Side-chain replacements in a minibinder against a PemK/MazF family toxin

The starting design was a 77-residue, three-helix minibinder that laid its first helix across strands and neighbouring loops of a type II toxin-antitoxin PemK/MazF family toxin from Bacteroidota. All structures and binding effects described here came from computation, not experiment.

Target sequence: MYKQGDIVVVKFPFTDGSEFKKRPALVISNDLVNKTGDLLIVQITSKKHEDKLSVTINDNDCLLNLPLRSYIRVHKIFTVNQNLILSKITVLNSKPFGIISKKITELLEVMPVK

Starting design: SAKEKLKRPMNTVMFYVAMAQQQDIPDNKDVIKKLDKEFEKVKKMVKNGELTKKTAKKEIKILKKLLKELKEIIKNQ

Folding the sequences together gives this model.
């Protein structure tokens, strides 16, 4: 059973409809979602983007350090079934996870009506 | 178990494969060198008796397949 804060590799079947690709991701959902067998995830990349939608994963932010400099893409949110998880790589610590949670919440703030 | 002893090298290679499939690997020579180090660790475990070939056969085959897949992805970048 995977849980909030797990960094995983997911079998991702969307690119060309016929093949699966592997994607690193952070599990962001709590047990309200997770008990259904589904997870909410955000994508992880090693590519630096020039927008405000990346959060750096720093050394010691995880229980075990990742082998590449990595960024969480906070807008790349997906639902996947737990059966699509190929491996658990490490766990993001609670303090850096709190930063991610806040950033995601900010993306959903209601925009002013003009 | 062989699965647990190979977990760290397996996770490292799996993470690299996932990043390579996003075309996110910036230095092919450095990645290949790190991959060869991970495979040498597995060979050392077999030589030292920490893994027997019989008990680790399935996991070693999976690791070799992932390493081959990753090297092919990197070669085609």
């Amino acid at each position: 059973m995977y849980k909030q804060g797990d960094i995983v590799v997911v079998k991702f079947p969307f690119t060309d409809g016929s093949e699966f690709k592997k994607r690193p991701a952070l599990v962001i959902s709590n047990d309200l979602v997770n008990k259904t067998g589904d997870l909410l995830i955000v994508q992880i990349t090693s590519k630096k983007h020039e927008d405000k939608l990346s959060v750096t994963i720093n050394d010691n932010d995880c229980l075990l350090n990742l082998p590449l400099r990595s960024y969480i893409r906070v807008h790349k949110i997906f639902t996947v079934n737990q059966n699509l998880i190929l491996s658990k790589i490490t766990v993001l610590n609670s303090k850096p996870f709190g930063i991610i949670s806040k950033k995601i919440t900010e993306l959903l703030e209601v925009m002013p009506v003009k | 178990s062989a699965k647990e002893k190979l977990k760290r090298p397996m996770n490292t290679v799996m993470f690299y494969v996932a990043m390579a499939q996003q075309q996110d690997i910036p230095d092919n020579k450095d990645v290949i060198k790190k991959l060869d180090k991970e495979f040498e660790k597995v060979k050392k475990m077999v030589k030292n008796g920490e893994l027997t070939k019989k008990t680790a056969k399935k996991e070693i085959k999976i690791l070799k397949k992932l390493l081959k897949e990753l090297k092919e992805i990197i070669k085609n970048q």

Along that helix, Met14, Phe15, Ala18 and Met19 covered a patch around target Val9, Pro24, Ile44 and Ile89, while binder Thr12 and Tyr16 leaned on the loop at target Pro67. Binder Asn11, Gln21, Gln22 and Asp24 supplied hydrogen bonds, and Glu69 reached from the third helix to target Lys22. This design was the initial running best.

The first step combined Met19→Phe and Lys34→Phe, and its predicted effect was negative. Met19 had fitted among target Pro24, Ile44, Thr45, Ser46 and Leu68, whereas binder Lys34, on the second helix, only grazed target Pro67. The variant could not be placed reliably. A rigid ring may suit that recess less well than flexible methionine, though neither replacement was tested alone.

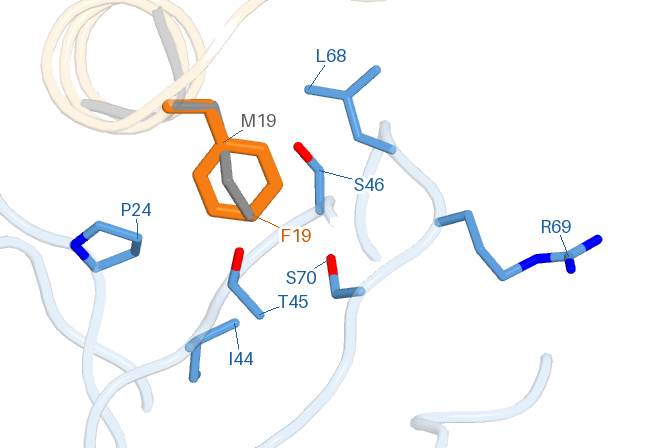
Met19→Phe beside target Pro24, Ile44, Thr45, Ser46 and Leu68, with the old side chain gray, the new one orange and target residues blue. These views use one predicted model apiece and draw its polar contacts as dashes; a bond that most other predictions lack is treated as absent in the text.

Asn11→Trp with Leu66→Gln also had a negative predicted effect. Asn11 had hydrogen-bonded to target Ser87 and the Lys88 backbone and rested on Ile89; the binder's Leu66, in the third helix, hardly reached target Lys22. No dependable complex emerged. Tryptophan may have been too bulky, or glutamine may have disturbed the binder's own packing.

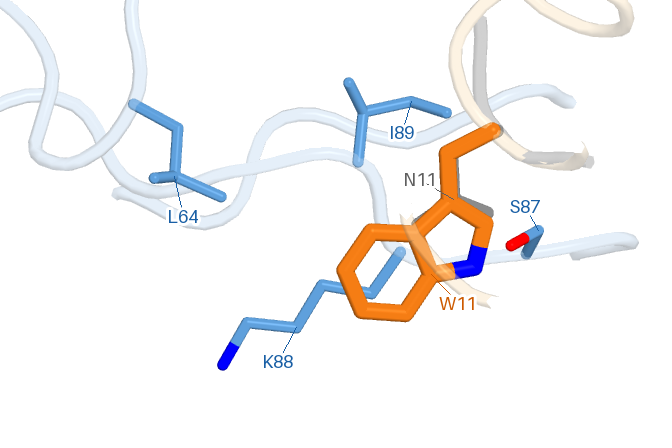
Asn11→Trp with target Leu64, Ser87, Lys88 and Ile89.

For Gln21→Trp, the predicted effect was negative. The glutamine had hydrogen-bonded to the backbone of target Lys22, and without it the binder's placement became uncertain. A large indole probably cannot approach that backbone as a slender amide can.

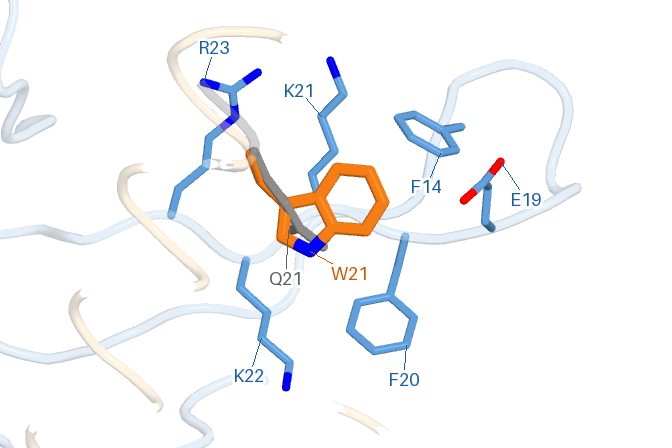
Gln21→Trp near target Phe20, Lys21, Lys22 and Arg23.

Pairing Phe15→Thr with Asp24→Ser gave a strongly negative predicted effect. Phe15 had lain among target Pro24, Leu66, Pro67 and Ile89, and Asp24, in a binder loop, had hydrogen-bonded to target Thr45 and Ser46. No convincing arrangement remained. The shorter side chains plausibly gave up both nonpolar burial and polar anchoring, in unknown proportions.

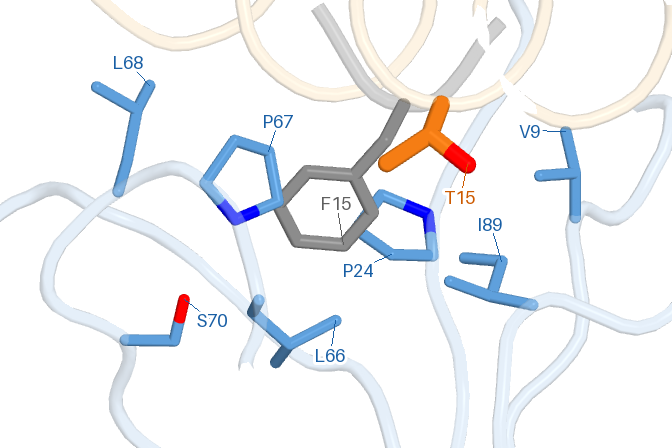
Phe15→Thr among target Pro24, Leu66, Pro67 and Ile89.

Val17→Asp, in the first helix, was negative in its predicted effect. Valine had rested against target Lys22. An acid might seem a natural partner for lysine, but the model found no settled binding mode, suggesting that this position meets the lysine's hydrocarbon stem rather than its charged tip.

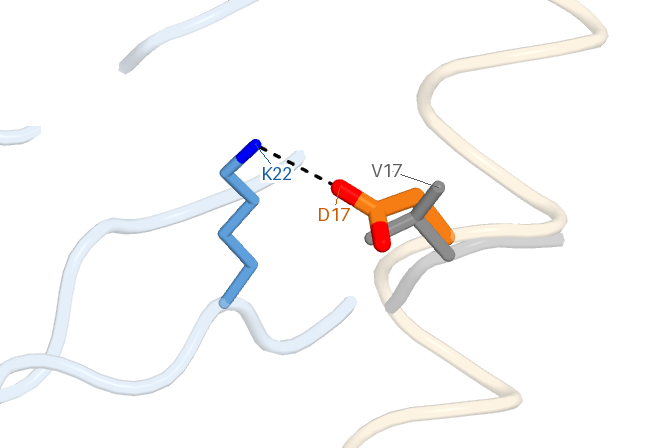
Val17→Asp beside target Lys22.

The next step, Glu69→Val, had a negative predicted effect. Glutamate had formed a salt bridge with target Lys22, which a short, uncharged valine cannot do. That loss is the likely cause, although the new complex was too uncertain to inspect.

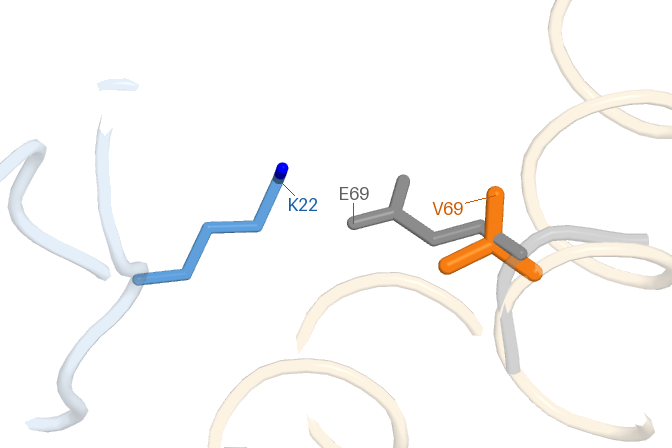
Glu69→Val with target Lys22.

With Met14→Phe and Glu69→Tyr together, the predicted effect was strongly negative. Met14 had nestled against target Val9, Lys22 and Leu86, and the variant had no trustworthy fit. A stiff ring there may have compounded the loss of the acid at binder position 69, but tyrosine's bulk could also have contributed.

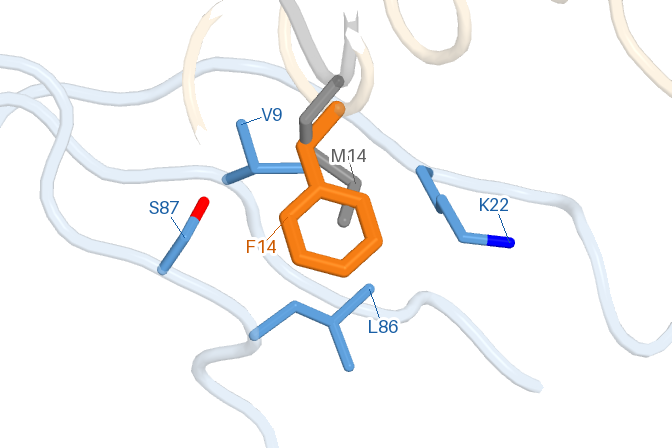
Met14→Phe among target Val9, Lys22, Leu86 and Ser87.

Gln21→Arg produced a large negative predicted effect. In place of the hydrogen bond to the target Lys22 backbone, there was no reliable docking at all. Target Lys21, Lys22 and Arg23 make this stretch basic, so charge repulsion is a reasonable inference.

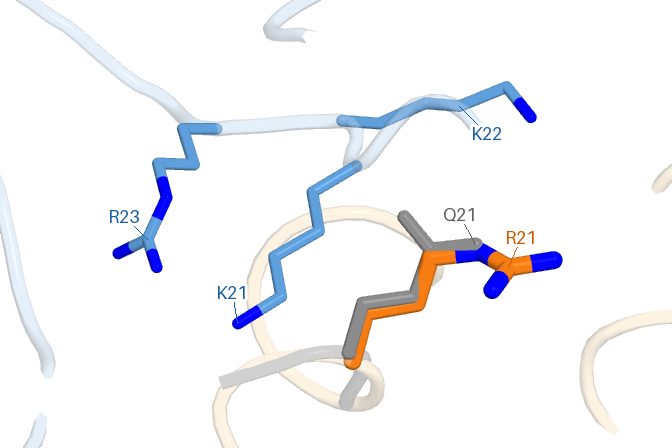
Gln21→Arg beside target Lys21, Lys22 and Arg23.

The predicted effect of Glu69→Lys was negative. The salt bridge to target Lys22 gave way to like charges lying close together. Taken with the valine and tyrosine variants, this suggested that the negative charge was what made glutamate useful here.

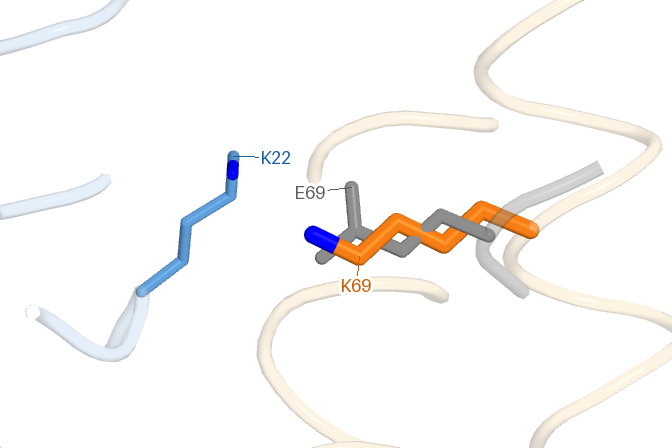
Glu69→Lys with target Lys22.

Ala18→Leu and Lys34→Leu came next, with a strongly negative predicted effect. Ala18 had sat close against target Val9, Lys22, Arg23 and Pro24, while binder Lys34 was peripheral. The resulting geometry was unresolved. Most likely leucine had no room at position 18 and held the helix off the strands, though the pairing leaves that unproven.

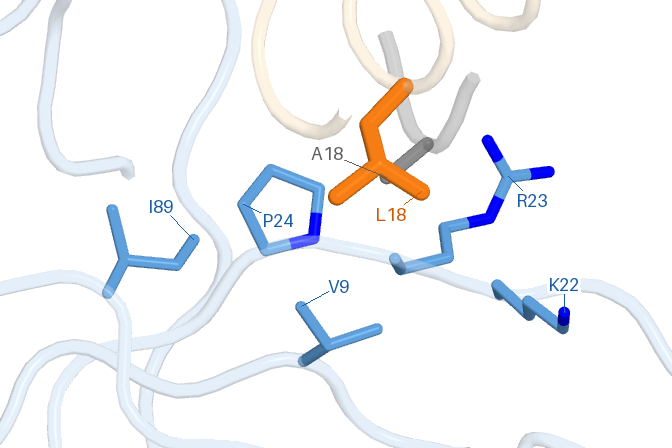
Ala18→Leu against target Val9, Lys22, Arg23 and Pro24.

When Gln21→Arg was combined with Lys34→Glu, the predicted effect was strongly negative. As with arginine alone, no credible complex was modelled. An acid at a position that had merely brushed target Pro67 apparently could not compensate for replacing the amide at the target Lys22 backbone.

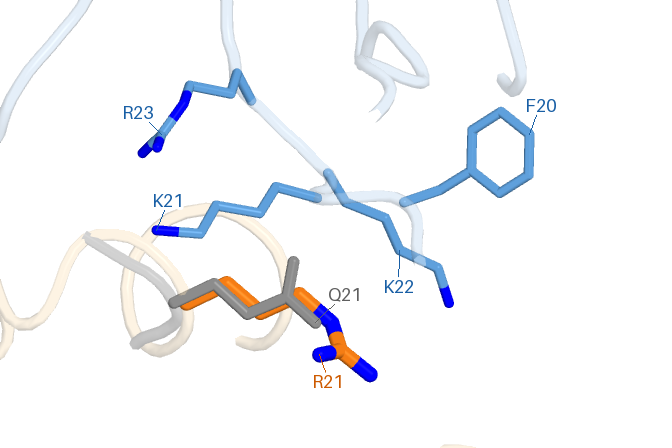
Gln21→Arg near target Phe20, Lys21, Lys22 and Arg23.

Asn11→Pro had an essentially neutral predicted effect. Proline stayed against target Ile89 but lost the hydrogen bonds to Ser87 and Lys88. Meanwhile binder Lys3 met target Leu63 and Leu64, and binder Leu6 met target Lys88, perhaps offsetting the loss. The starting design remained the running best.

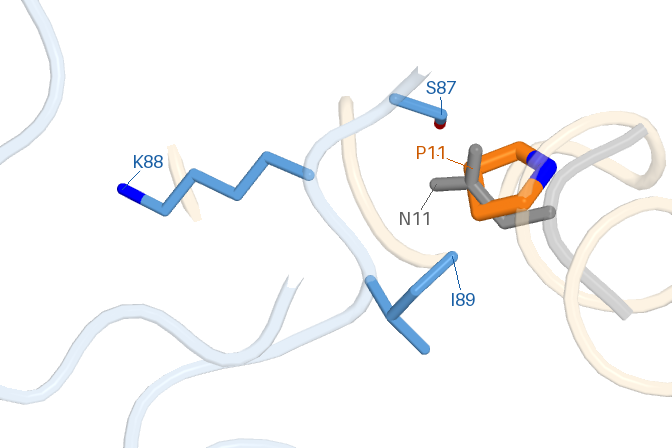
Asn11→Pro beside target Ser87, Lys88 and Ile89.

For Phe15→Tyr, the predicted effect was strongly positive. The ring kept its place among target Pro24, Leu66, Pro67 and Ile89, and the side chain now also touched Leu68 and hydrogen-bonded to Ser70. Nearby, binder Met19 reached target Ser70, and binder Gln22 took over hydrogen bonding to target Thr45 from binder Asp24, which also loosened its hold on target Ser46. The hydroxyl seems to have added a polar anchor without sacrificing aromatic packing. This became the running best.

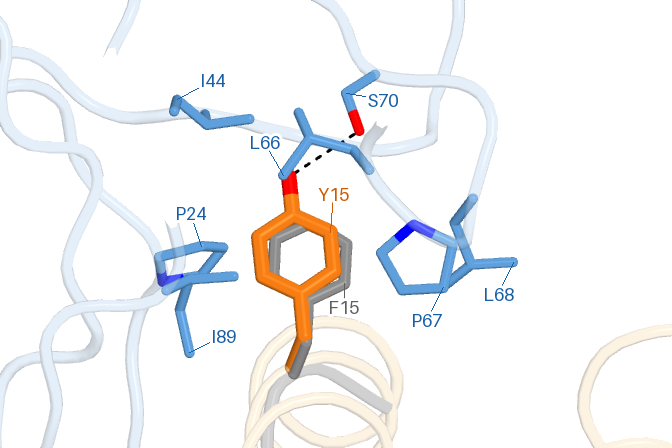
Phe15→Tyr among target Pro24, Leu66, Pro67, Leu68, Ser70 and Ile89.

On that background, Glu4→Met with Phe39→Leu had a strongly negative predicted effect. Position 4 made no lasting target contact either way. Phe39, on the second helix, had leaned on target Lys22, and leucine did not. The interface also shifted, with binder Tyr15 leaving target Leu68 and the target Thr45 hydrogen bond returning to binder Asp24. Phe39 may have helped brace the binding helix, but its role was not isolated.

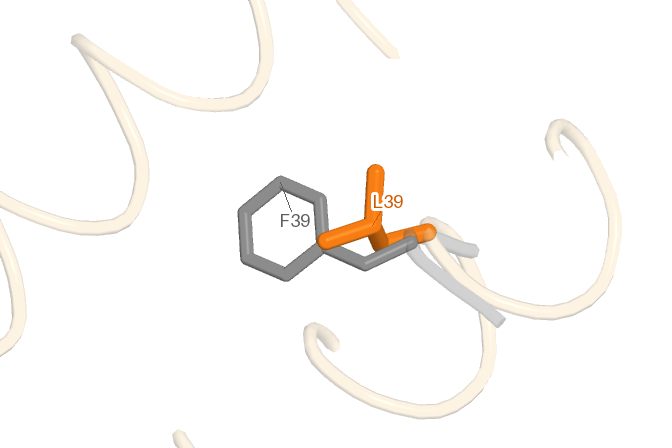
Phe39→Leu, with the old binder laid onto the new pose and no target residue near enough to draw.

Thr12→Asn and Tyr16→Leu together gave a positive predicted effect. Both positions kept their packing on target Pro67, and position 16 also stayed on target Leu68, although leucine lost tyrosine's hydrogen bond to the Pro67 backbone. Elsewhere, hydrogen bonds appeared from binder Arg8 to the target Asn65 backbone and from binder Gln22 to target Gln43, while those from binder Asn11 to target Ser87 and Lys88 disappeared. The gain may reflect a reseating of the helix. Both replacements were carried forward.

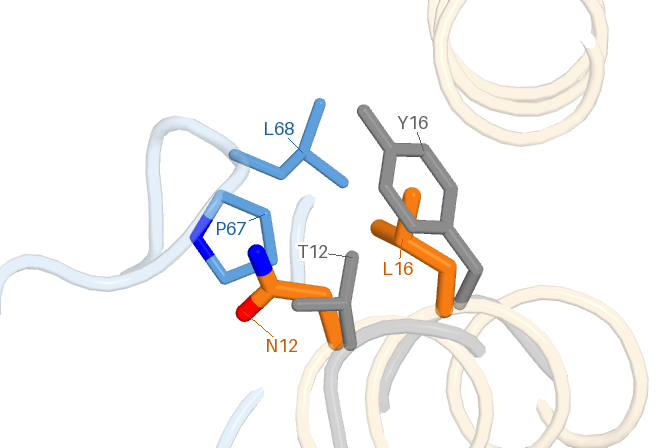
Tyr16→Leu and Thr12→Asn beside target Pro67 and Leu68.

Tyr15→Phe, paired with Leu35→Ala, had a positive predicted effect. Phenylalanine gave up the hydrogen bond to target Ser70, retained the surrounding packing and added target Ile44. Binder Gln22 gained contact with target Pro24, while position 35, on the second helix, had no persistent target contact before or after. These contacts do not readily explain the gain. Since tyrosine had done much better when tested alone, Ala35 or the altered neighbours at 12 and 16 may have changed the balance. This variant became the running best.

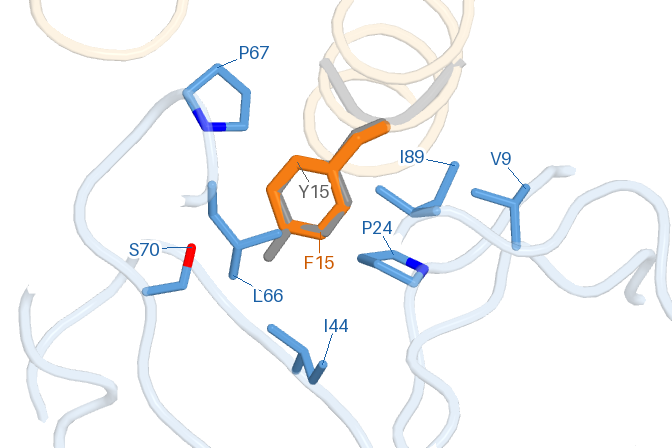
Tyr15→Phe among target Pro24, Ile44, Leu66, Pro67, Ser70 and Ile89.

The predicted effect of Gln21→Tyr with Ile74→Ser was strongly negative. Tyrosine still lay against target Lys22 but made no hydrogen bond to its backbone. Ser74, in the binder's third helix, still touched target Leu68, though with less nonpolar surface to offer. Binder Gln23 also lost a hydrogen bond to target Thr45. The result fitted the earlier preference for glutamine at 21, but serine may have shared the blame.

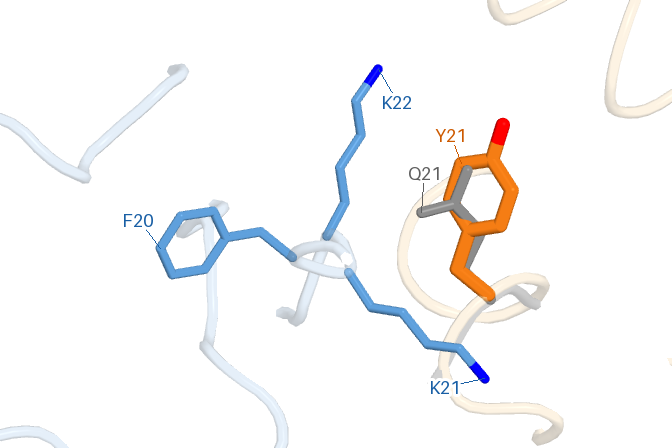
Gln21→Tyr near target Phe20, Lys21 and Lys22.

Leu16→Gly with Met19→Val brought a large negative predicted effect. Glycine left target Pro67 and scarcely reached Leu68. Valine touched only target Leu68, abandoning methionine's contacts with Pro24, Ile44, Thr45 and Ser46. Both replacements removed packing surface, and both residues are poorer helix formers, so either could have contributed.

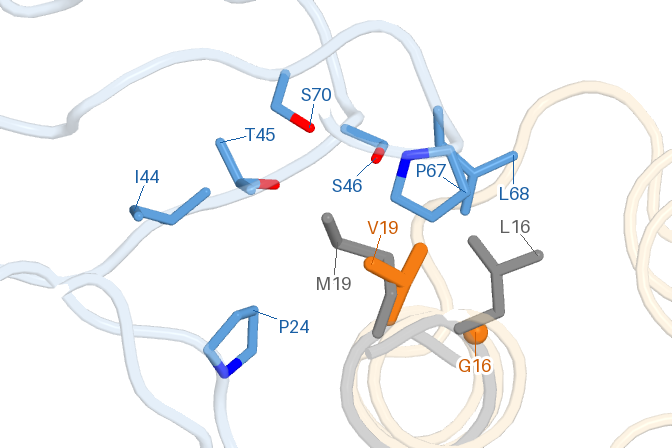
Met19→Val and Leu16→Gly with target Pro24, Ile44, Thr45, Ser46, Pro67 and Leu68.

The best design overall carried Thr12→Asn, Tyr16→Leu and Leu35→Ala, with position 15 back at phenylalanine. Relative to the start, the predicted effect was strongly positive, and the interface was modelled with confidence.

Final design: SAKEKLKRPMNNVMFLVAMAQQQDIPDNKDVIKKADKEFEKVKKMVKNGELTKKTAKKEIKILKKLLKELKEIIKNQ

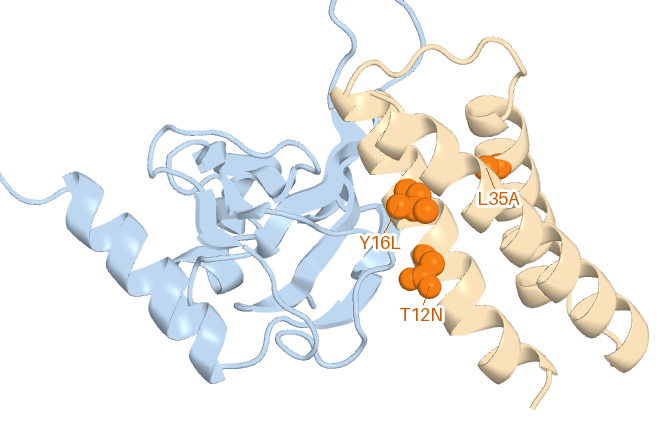
The whole final complex, with the target pale blue, the binder pale orange and side chains that differ from the start as orange spheres.

Against this target, the predictions favor a helix with a closely fitted nonpolar face. That means methionine at 14 against target Val9, Lys22 and Ile89; phenylalanine or tyrosine at 15, depending on context, between target Pro24 and Pro67; a small alanine at 18; and a long, flexible methionine at 19 reaching target Ile44 to Ser46. Binder Asn12 and Leu16, supported by Lys71, Ile74 and Lys75, cover the target's Pro67–Leu68 loop. Position 11, by target Ile89, accepted asparagine or proline.

Around that face, they favor amides and acids: Gln21 for the target Lys22 backbone, and binder Gln22 and Gln23 for target Gln43, the Ile44 backbone and Thr45. Target Lys22 paired with binder Glu69 at the start and Asp36 in the final model, where binder Asp24 also paired with target Lys21. Single replacements argue against positive charge at binder positions 21 and 69, valine at 69, a bulky ring at 21 and an acid at 17. Paired replacements suggest, less firmly, avoiding extra bulk at 11, 14 and 18, a ring or short branched residue at 19, and smaller side chains than the final ones at 15, 16, 39 and 74.